The binder covers a mostly helical face of its target, a DUF3509 domain-containing protein from Pseudomonas. Alanine, leucine and valine side chains make one end of this surface nonpolar. The other end is polar, with an aspartate, a glutamine and an arginine on the helix and another arginine on a nearby strand.

Target sequence: MDKYISRFMTETGCQLELERGPTGICFKAISNDGQCLGQRHLSTSQLGNGALVQAVMLDFIAQVRRLLERDGRTIAKPASSLRDNSDPAPGS

Starting minibinder, 89 residues: SHKAIARVLVKTKKKLLKKIKKLKKAGKIAKKQRKKFKKLVYHLDKALNGIEADPDKNINQAFVYLFEIRRAAAPYVYVDTNPVFDAMQ

All structures here are computed models, and the binding outcomes are predicted from them rather than measured.

At the start, the binder's third helix lays N60, F63 and V64 against target L52, F67 across target A55, V56 and D59, and R71 against target L58. Binder R70 forms a salt bridge with target D59. From the following loop and fourth helix, Y78, D80, T81, N82 and F85 together reach target R40, V56, D59, Q63 and R66. Every swap below is in the binder, and each step is compared with the parent, the best design so far.

Step 1. The binder with F67→L should bind the target more avidly than the parent. Leucine rests on the same target residues as the ring did, A55, V56 and D59, while the binder shifts position. A smaller nonpolar side chain may let the third helix sit more comfortably on this patch. L67 is carried forward.

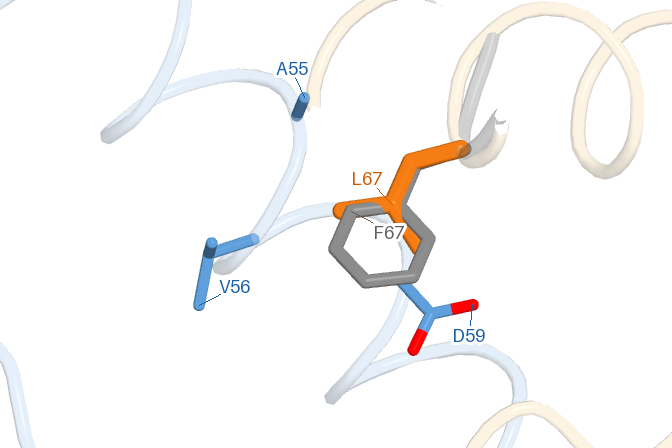
F67→L beside target A55, V56 and D59, with the old binder laid onto the new pose, the old side chain gray, the new one orange and target residues blue. Dashes in these pictures mark polar contacts in a single prediction; the text counts only contacts that most of the models share.

Step 2. With Y78→Q in place, the binder is predicted to roughly match the parent. The loop tyrosine only grazes target Q63 and R66. In a shifted pose, glutamine hydrogen-bonds to the first and leans on the second, but these closer contacts bring no clear gain. The parent keeps Y78.

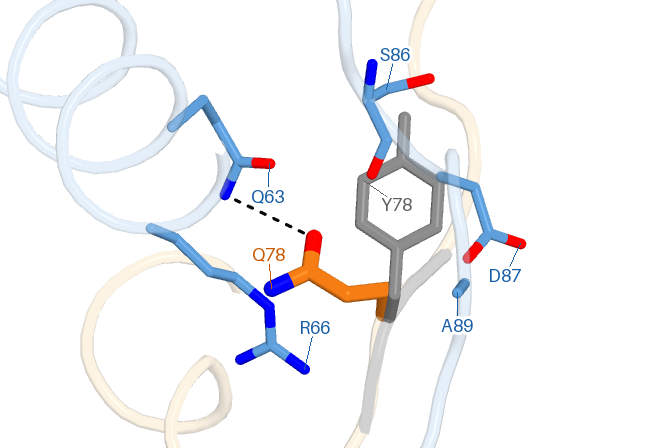
Y78→Q near target Q63, R66 and S86, with the old binder laid onto the new pose.

Step 3, L67→S + D80→S: predicted binding deteriorates sharply versus the parent. The variant cannot be placed reliably on the target. In the parent, L67 covers target A55, V56 and D59, while loop residue D80 has no stable partner. Losing the nonpolar cover is the likelier cause, though the swaps are not separated. Neither is kept.

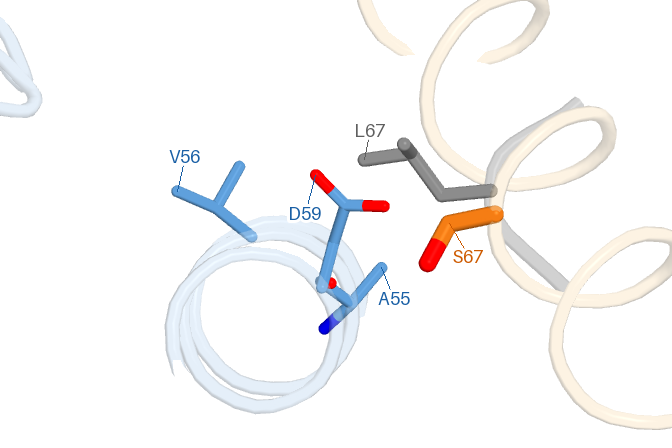
L67→S beside target A55, V56 and D59, with the variant laid onto the parent's pose.

Step 4. The binder with N60→D + P75→G is expected to bind less avidly than the parent. Where N60 brushes target L52, aspartate settles against it and hydrogen-bonds to target Q46. Loop position 75 goes from no stable contact to a faint one with target S86. However, the binder moves and its F85 leaves target V56. That loss or a floppier loop may outweigh the gains, and both swaps are dropped.

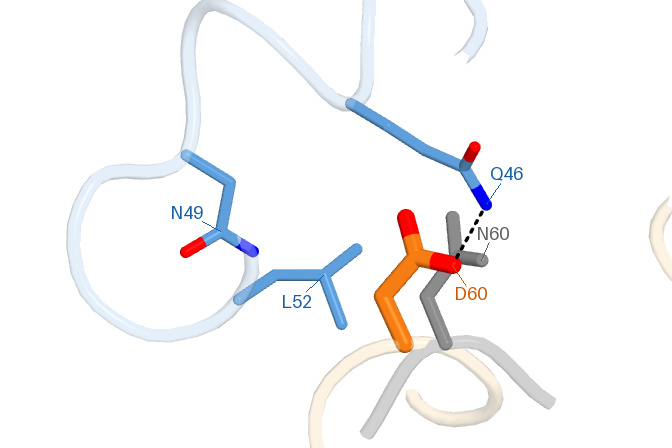
N60→D near target Q46, N49 and L52.

Step 5. With V64→K in place, the modelled binder performs about as well as the parent. Lysine retains valine's contacts with target A51 and L52 and adds target A55, presumably through its hydrocarbon stem. The altered pose brings binder F63 onto target V56, but also puts binder R71 near the like-charged target R7. These effects may cancel, and V64 stays.

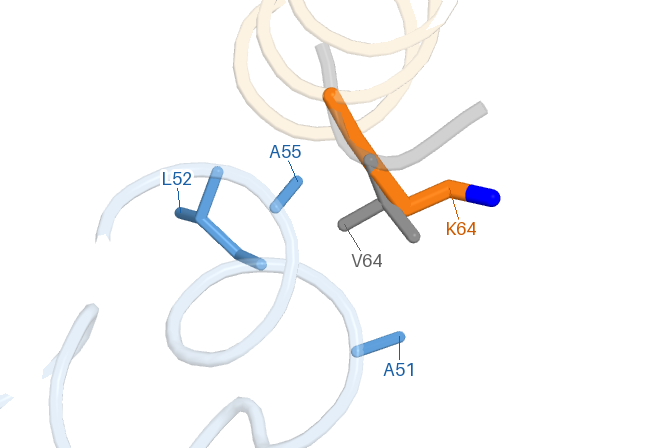
V64→K beside target A51, L52 and A55.

Step 6, N60→Y + P75→R: computed binding falls far below the parent's. No dependable pose emerges. The parent's N60 only skims target L52 and its P75 has no lasting contact, so lost contacts explain little. Tyrosine might crowd the interface, or replacing proline might unsettle the loop. The pair is set aside.

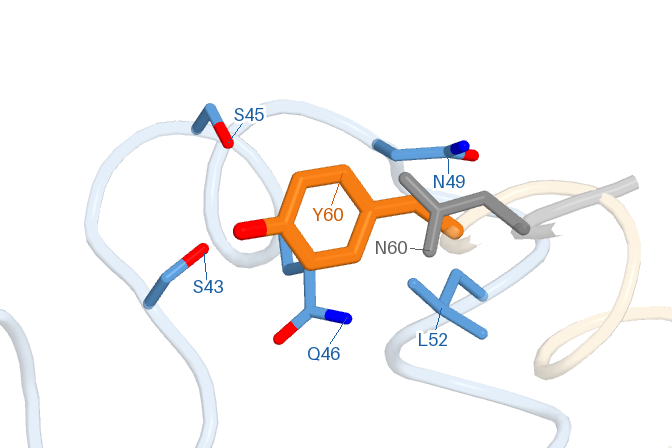
N60→Y near target Q46, N49 and L52, with the variant laid onto the parent's pose.

Step 7. The binder with L67→F + Q89→N is predicted to bind less avidly than the parent. The restored ring meets target A55, V56 and D59 just as leucine does, and the binder's last residue grazes target H41 in either form. Since step 1 compares these two side chains at position 67 alone, phenylalanine probably accounts for the decline. The parent stands.

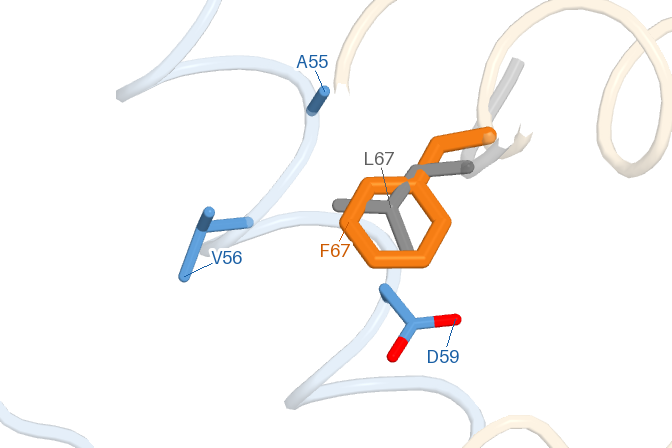
L67→F beside target A55, V56 and D59.

Step 8. With N82→D in place, the binder is expected to be about level with the parent. In this parent, N82 on the fourth helix has no consistent target contact. Aspartate comes just within reach of target R40 as the pose changes, but the opposite charges form no salt bridge, which may explain the lack of benefit. N82 remains.

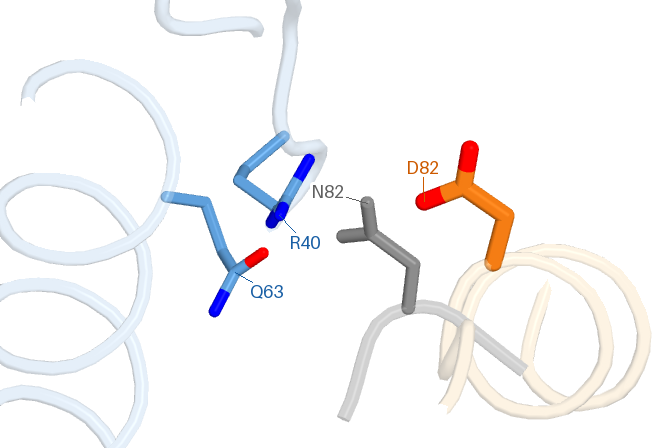
N82→D near target R40 and Q63.

Step 9, F85→L: predicted binding weakens versus the parent. From the fourth helix, phenylalanine spans target R40 and V56. With leucine the binder shifts, and of these two contacts only the arginine survives. The substitution that helps at position 67 seems here to sacrifice reach and offer nothing in exchange. F85 is retained.

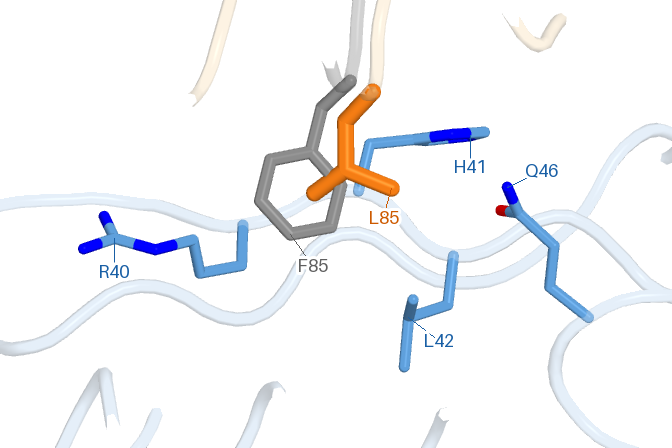
F85→L near target R40, H41, L42 and Q46, with the old binder laid onto the new pose.

Step 10. The binder with E68→R should, by prediction, bind more avidly than the parent. This third-helix glutamate has no stable partner, and arginine makes only glancing contact with target A51 and Q54 in an adjusted pose. Such light contacts do not explain the gain, although the charge reversal could influence how the helix settles. R68 joins L67 in the parent.

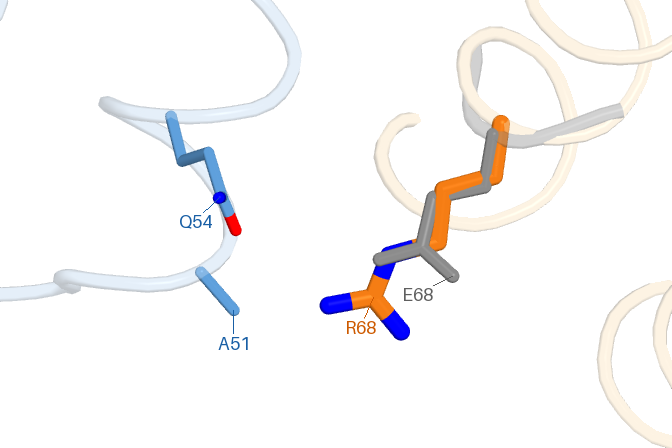
E68→R near target A51 and Q54.

Step 11. With T81→D in place, the binder is predicted to underperform the parent. Threonine on the fourth helix hydrogen-bonds to target D59, whereas aspartate cannot donate that bond and pairs with target R40 instead. In the rearranged complex, binder R70 meets target Q63 and the backbone of binder A74 bonds to target R66, but binder R70 also approaches the positive target R40. Binder F63, Y78 and N82 lose their links to target L52, Q63 and R40, respectively. The new salt bridge apparently costs more than it returns, so T81 stays.

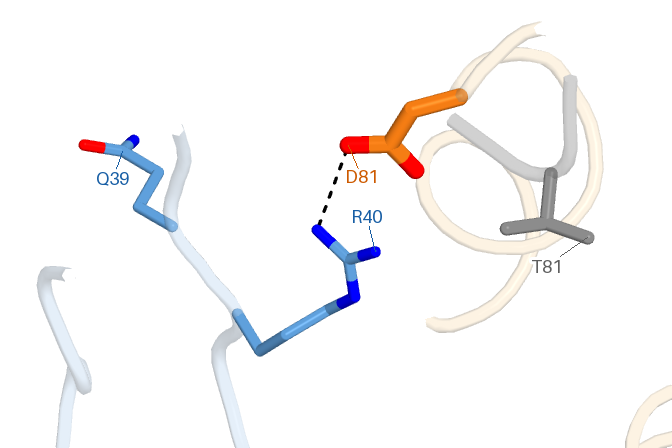
T81→D near target Q39 and R40, with the old binder laid onto the new pose.

Step 12, R71→E: modelled binding deteriorates versus the parent. Both side chains lie against target L58, so the cause may be the accompanying movement. Binder Y78 and T81 gain packing against target Q63 and D59, but at the other end binder N60 lets go of target Q46 and L52. The swap is not kept.

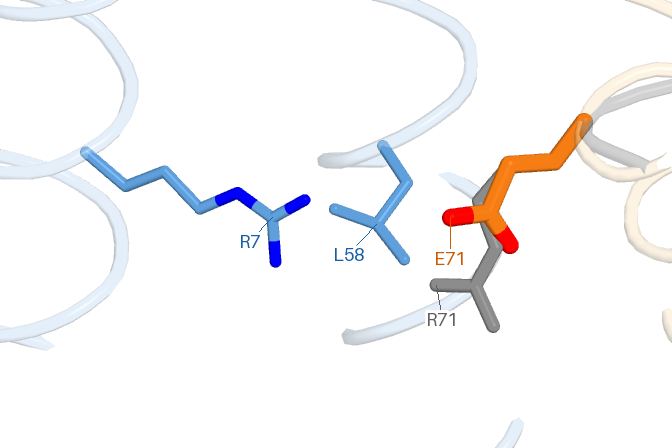
R71→E near target R7 and L58, with the old binder laid onto the new pose.

Step 13. The binder with Y78→E is expected to bind less avidly than the parent. Tyrosine now hydrogen-bonds to target Q63 and rests on target R66. Glutamate stays against that arginine and forms a salt bridge with it, but gives up the bond to the glutamine. Charged groups are costly to draw out of water, which may make this a poor trade. Y78 stays.

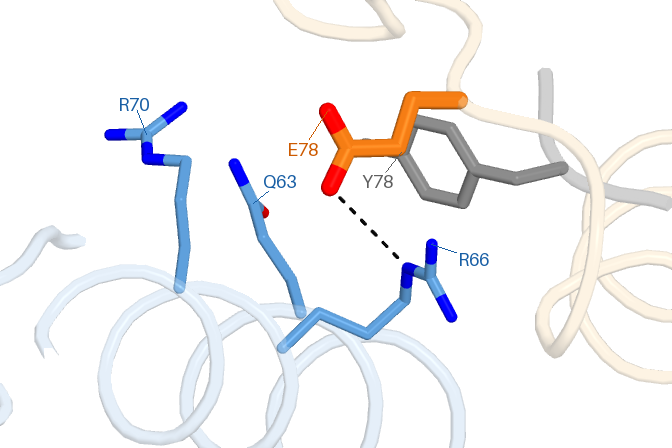
Y78→E near the target's Q63, R66 and R70.

Step 14. With V64→Q in place, the binder falls far short of the parent in predicted binding. Valine sits on target A51 and L52, while the glutamine variant has no trustworthy placement. An amide may suit this nonpolar patch poorly. Polarity alone cannot be the explanation, since an earlier parent tolerates lysine, whose longer stem may hold its charge clear. The parent keeps V64.

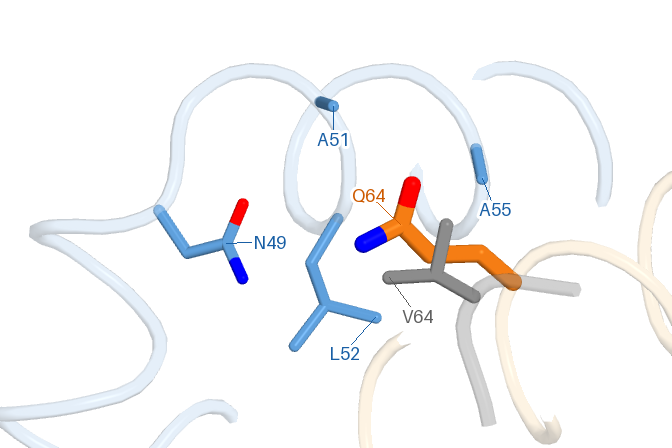
V64→Q with target N49, A51, L52 and A55.

Step 15, Y78→E + F85→E: computed binding holds about steady versus the parent. E78 loses tyrosine's bond to target Q63 and scarcely reaches target R66. E85 exchanges packing on target R40 and V56 for a salt bridge to that arginine. As the binder moves, its V64 slides from target A51 to A55, its R70 nears target R40, and its N60 and T81 lose their bonds to target Q46 and D59. Because Y78→E alone sets this same parent back, F85→E appears to compensate, perhaps through the salt bridge. Neither is adopted.

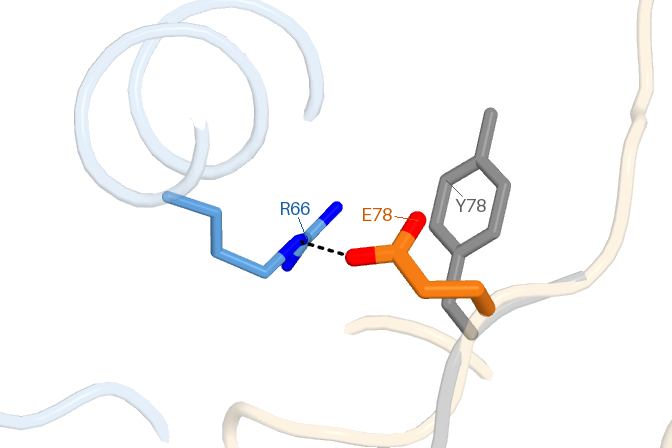
Y78→E near target R66, with the old binder laid onto the new pose.

Step 16. The binder with T81→W is predicted to bind far less avidly than the parent. The hydrogen bond to target D59 disappears, and tryptophan finds no lasting contact. Binder F63 gains target V56 in the displaced pose, but binder Y78, N82 and F85 lose their holds on target R66, R40 and V56, respectively. The large ring probably does not fit where threonine does, and it is dropped.

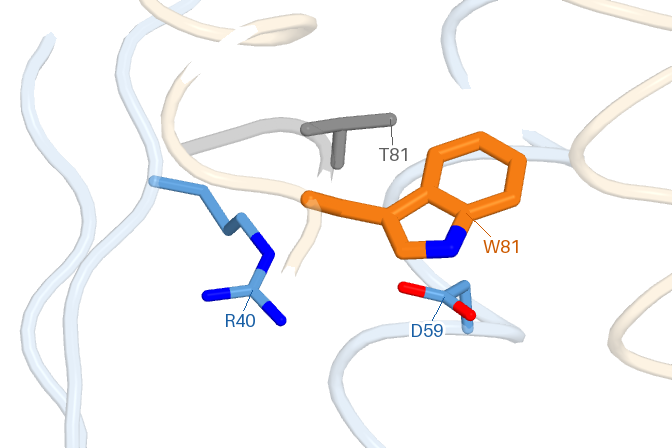
T81→W near target R40 and D59.

Step 17. With F63→L + R70→N in place, the binder is predicted to outperform the parent by a wide margin. Leucine preserves the contact with target L52. Asparagine only brushes target D59, giving up arginine's salt bridge and its bond to that residue's backbone. In the new pose, binder Y78 moves its hydrogen bond from target Q63 to D59 while resting against the glutamine, and binder T81 adds a bond to target R40. Smaller side chains on the third helix may let the loop and fourth helix seat better, but neither swap can be credited alone. Both are carried forward.

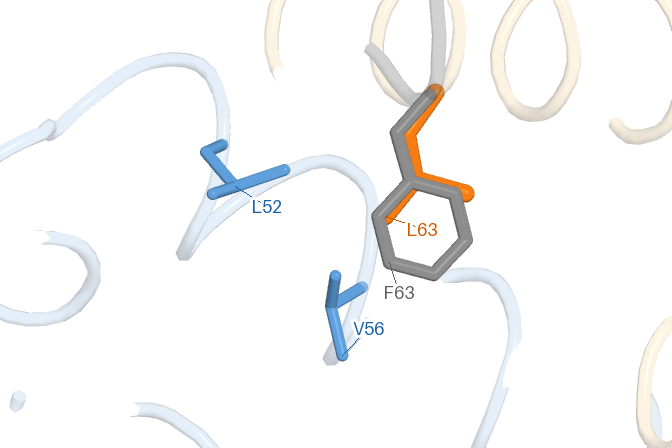
F63→L beside target L52 and V56, with the old binder laid onto the new pose.

Step 18, Q33→S + R68→P: predicted binding declines versus the parent. On the binder's second helix, serine loses glutamine's contact with target L82. The pose shifts, and position 68 trades a light touch on target A51 for one on A55. Proline tends to disrupt a helix, so either swap could be responsible, and neither is kept.

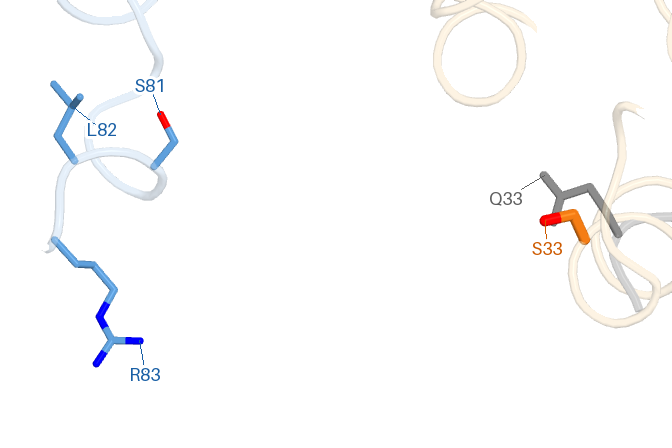
Q33→S near target S81, L82 and R83.

The best design in the series comes from step 17. It carries F63→L + F67→L + E68→R + R70→N, has a confidently modelled interface, and is predicted to bind far better than the start.

Final sequence: SHKAIARVLVKTKKKLLKKIKKLKKAGKIAKKQRKKFKKLVYHLDKALNGIEADPDKNINQALVYLLRINRAAAPYVYVDTNPVFDAMQ

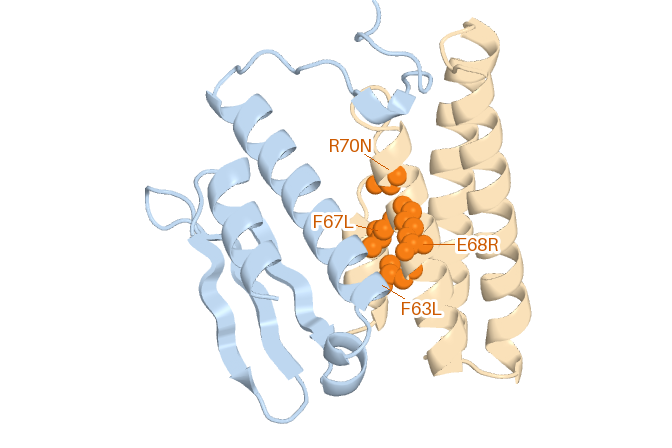
The whole final complex, with the target pale blue, the binder pale orange and the side chains that differ from the start as orange spheres.

For this target, the predictions favor medium-sized nonpolar side chains along the binder's third helix: L63 and V64 on target L52, and L67 across target A55, V56 and D59. Flanking them, binder N60 bonds to target Q46 and binder R71 lies on target L58. Arginine is preferred to glutamate at both 68 and 71. A salt bridge to target D59 is dispensable, at least when binder N70 comes with L63. Binder Q33, F37 and Y76 also gather on target L82, though their individual worth is untested.

At the polar end, the models favor a hydrogen-bond network: binder Y78 to target D59, D80 to target Q63, T81 to target R40 and D59, and N82 to target R40 and Q63. Binder F85 spans target R40 and V56. Position 81 does best with the small hydroxyl-bearing threonine, whereas Q78 and N82→D are tolerated in the binder on an earlier parent, as is K64 at the nonpolar end. The predictions argue against glutamine at 64, phenylalanine at 67, aspartate or tryptophan at 81, leucine at 85 and glutamate alone at 78. Serine at 67, tyrosine or aspartate at 60, proline at 68 and replacement of P75 are suspect, but only from paired swaps. An added salt bridge is no assurance of better predicted binding, especially when it displaces existing hydrogen bonds.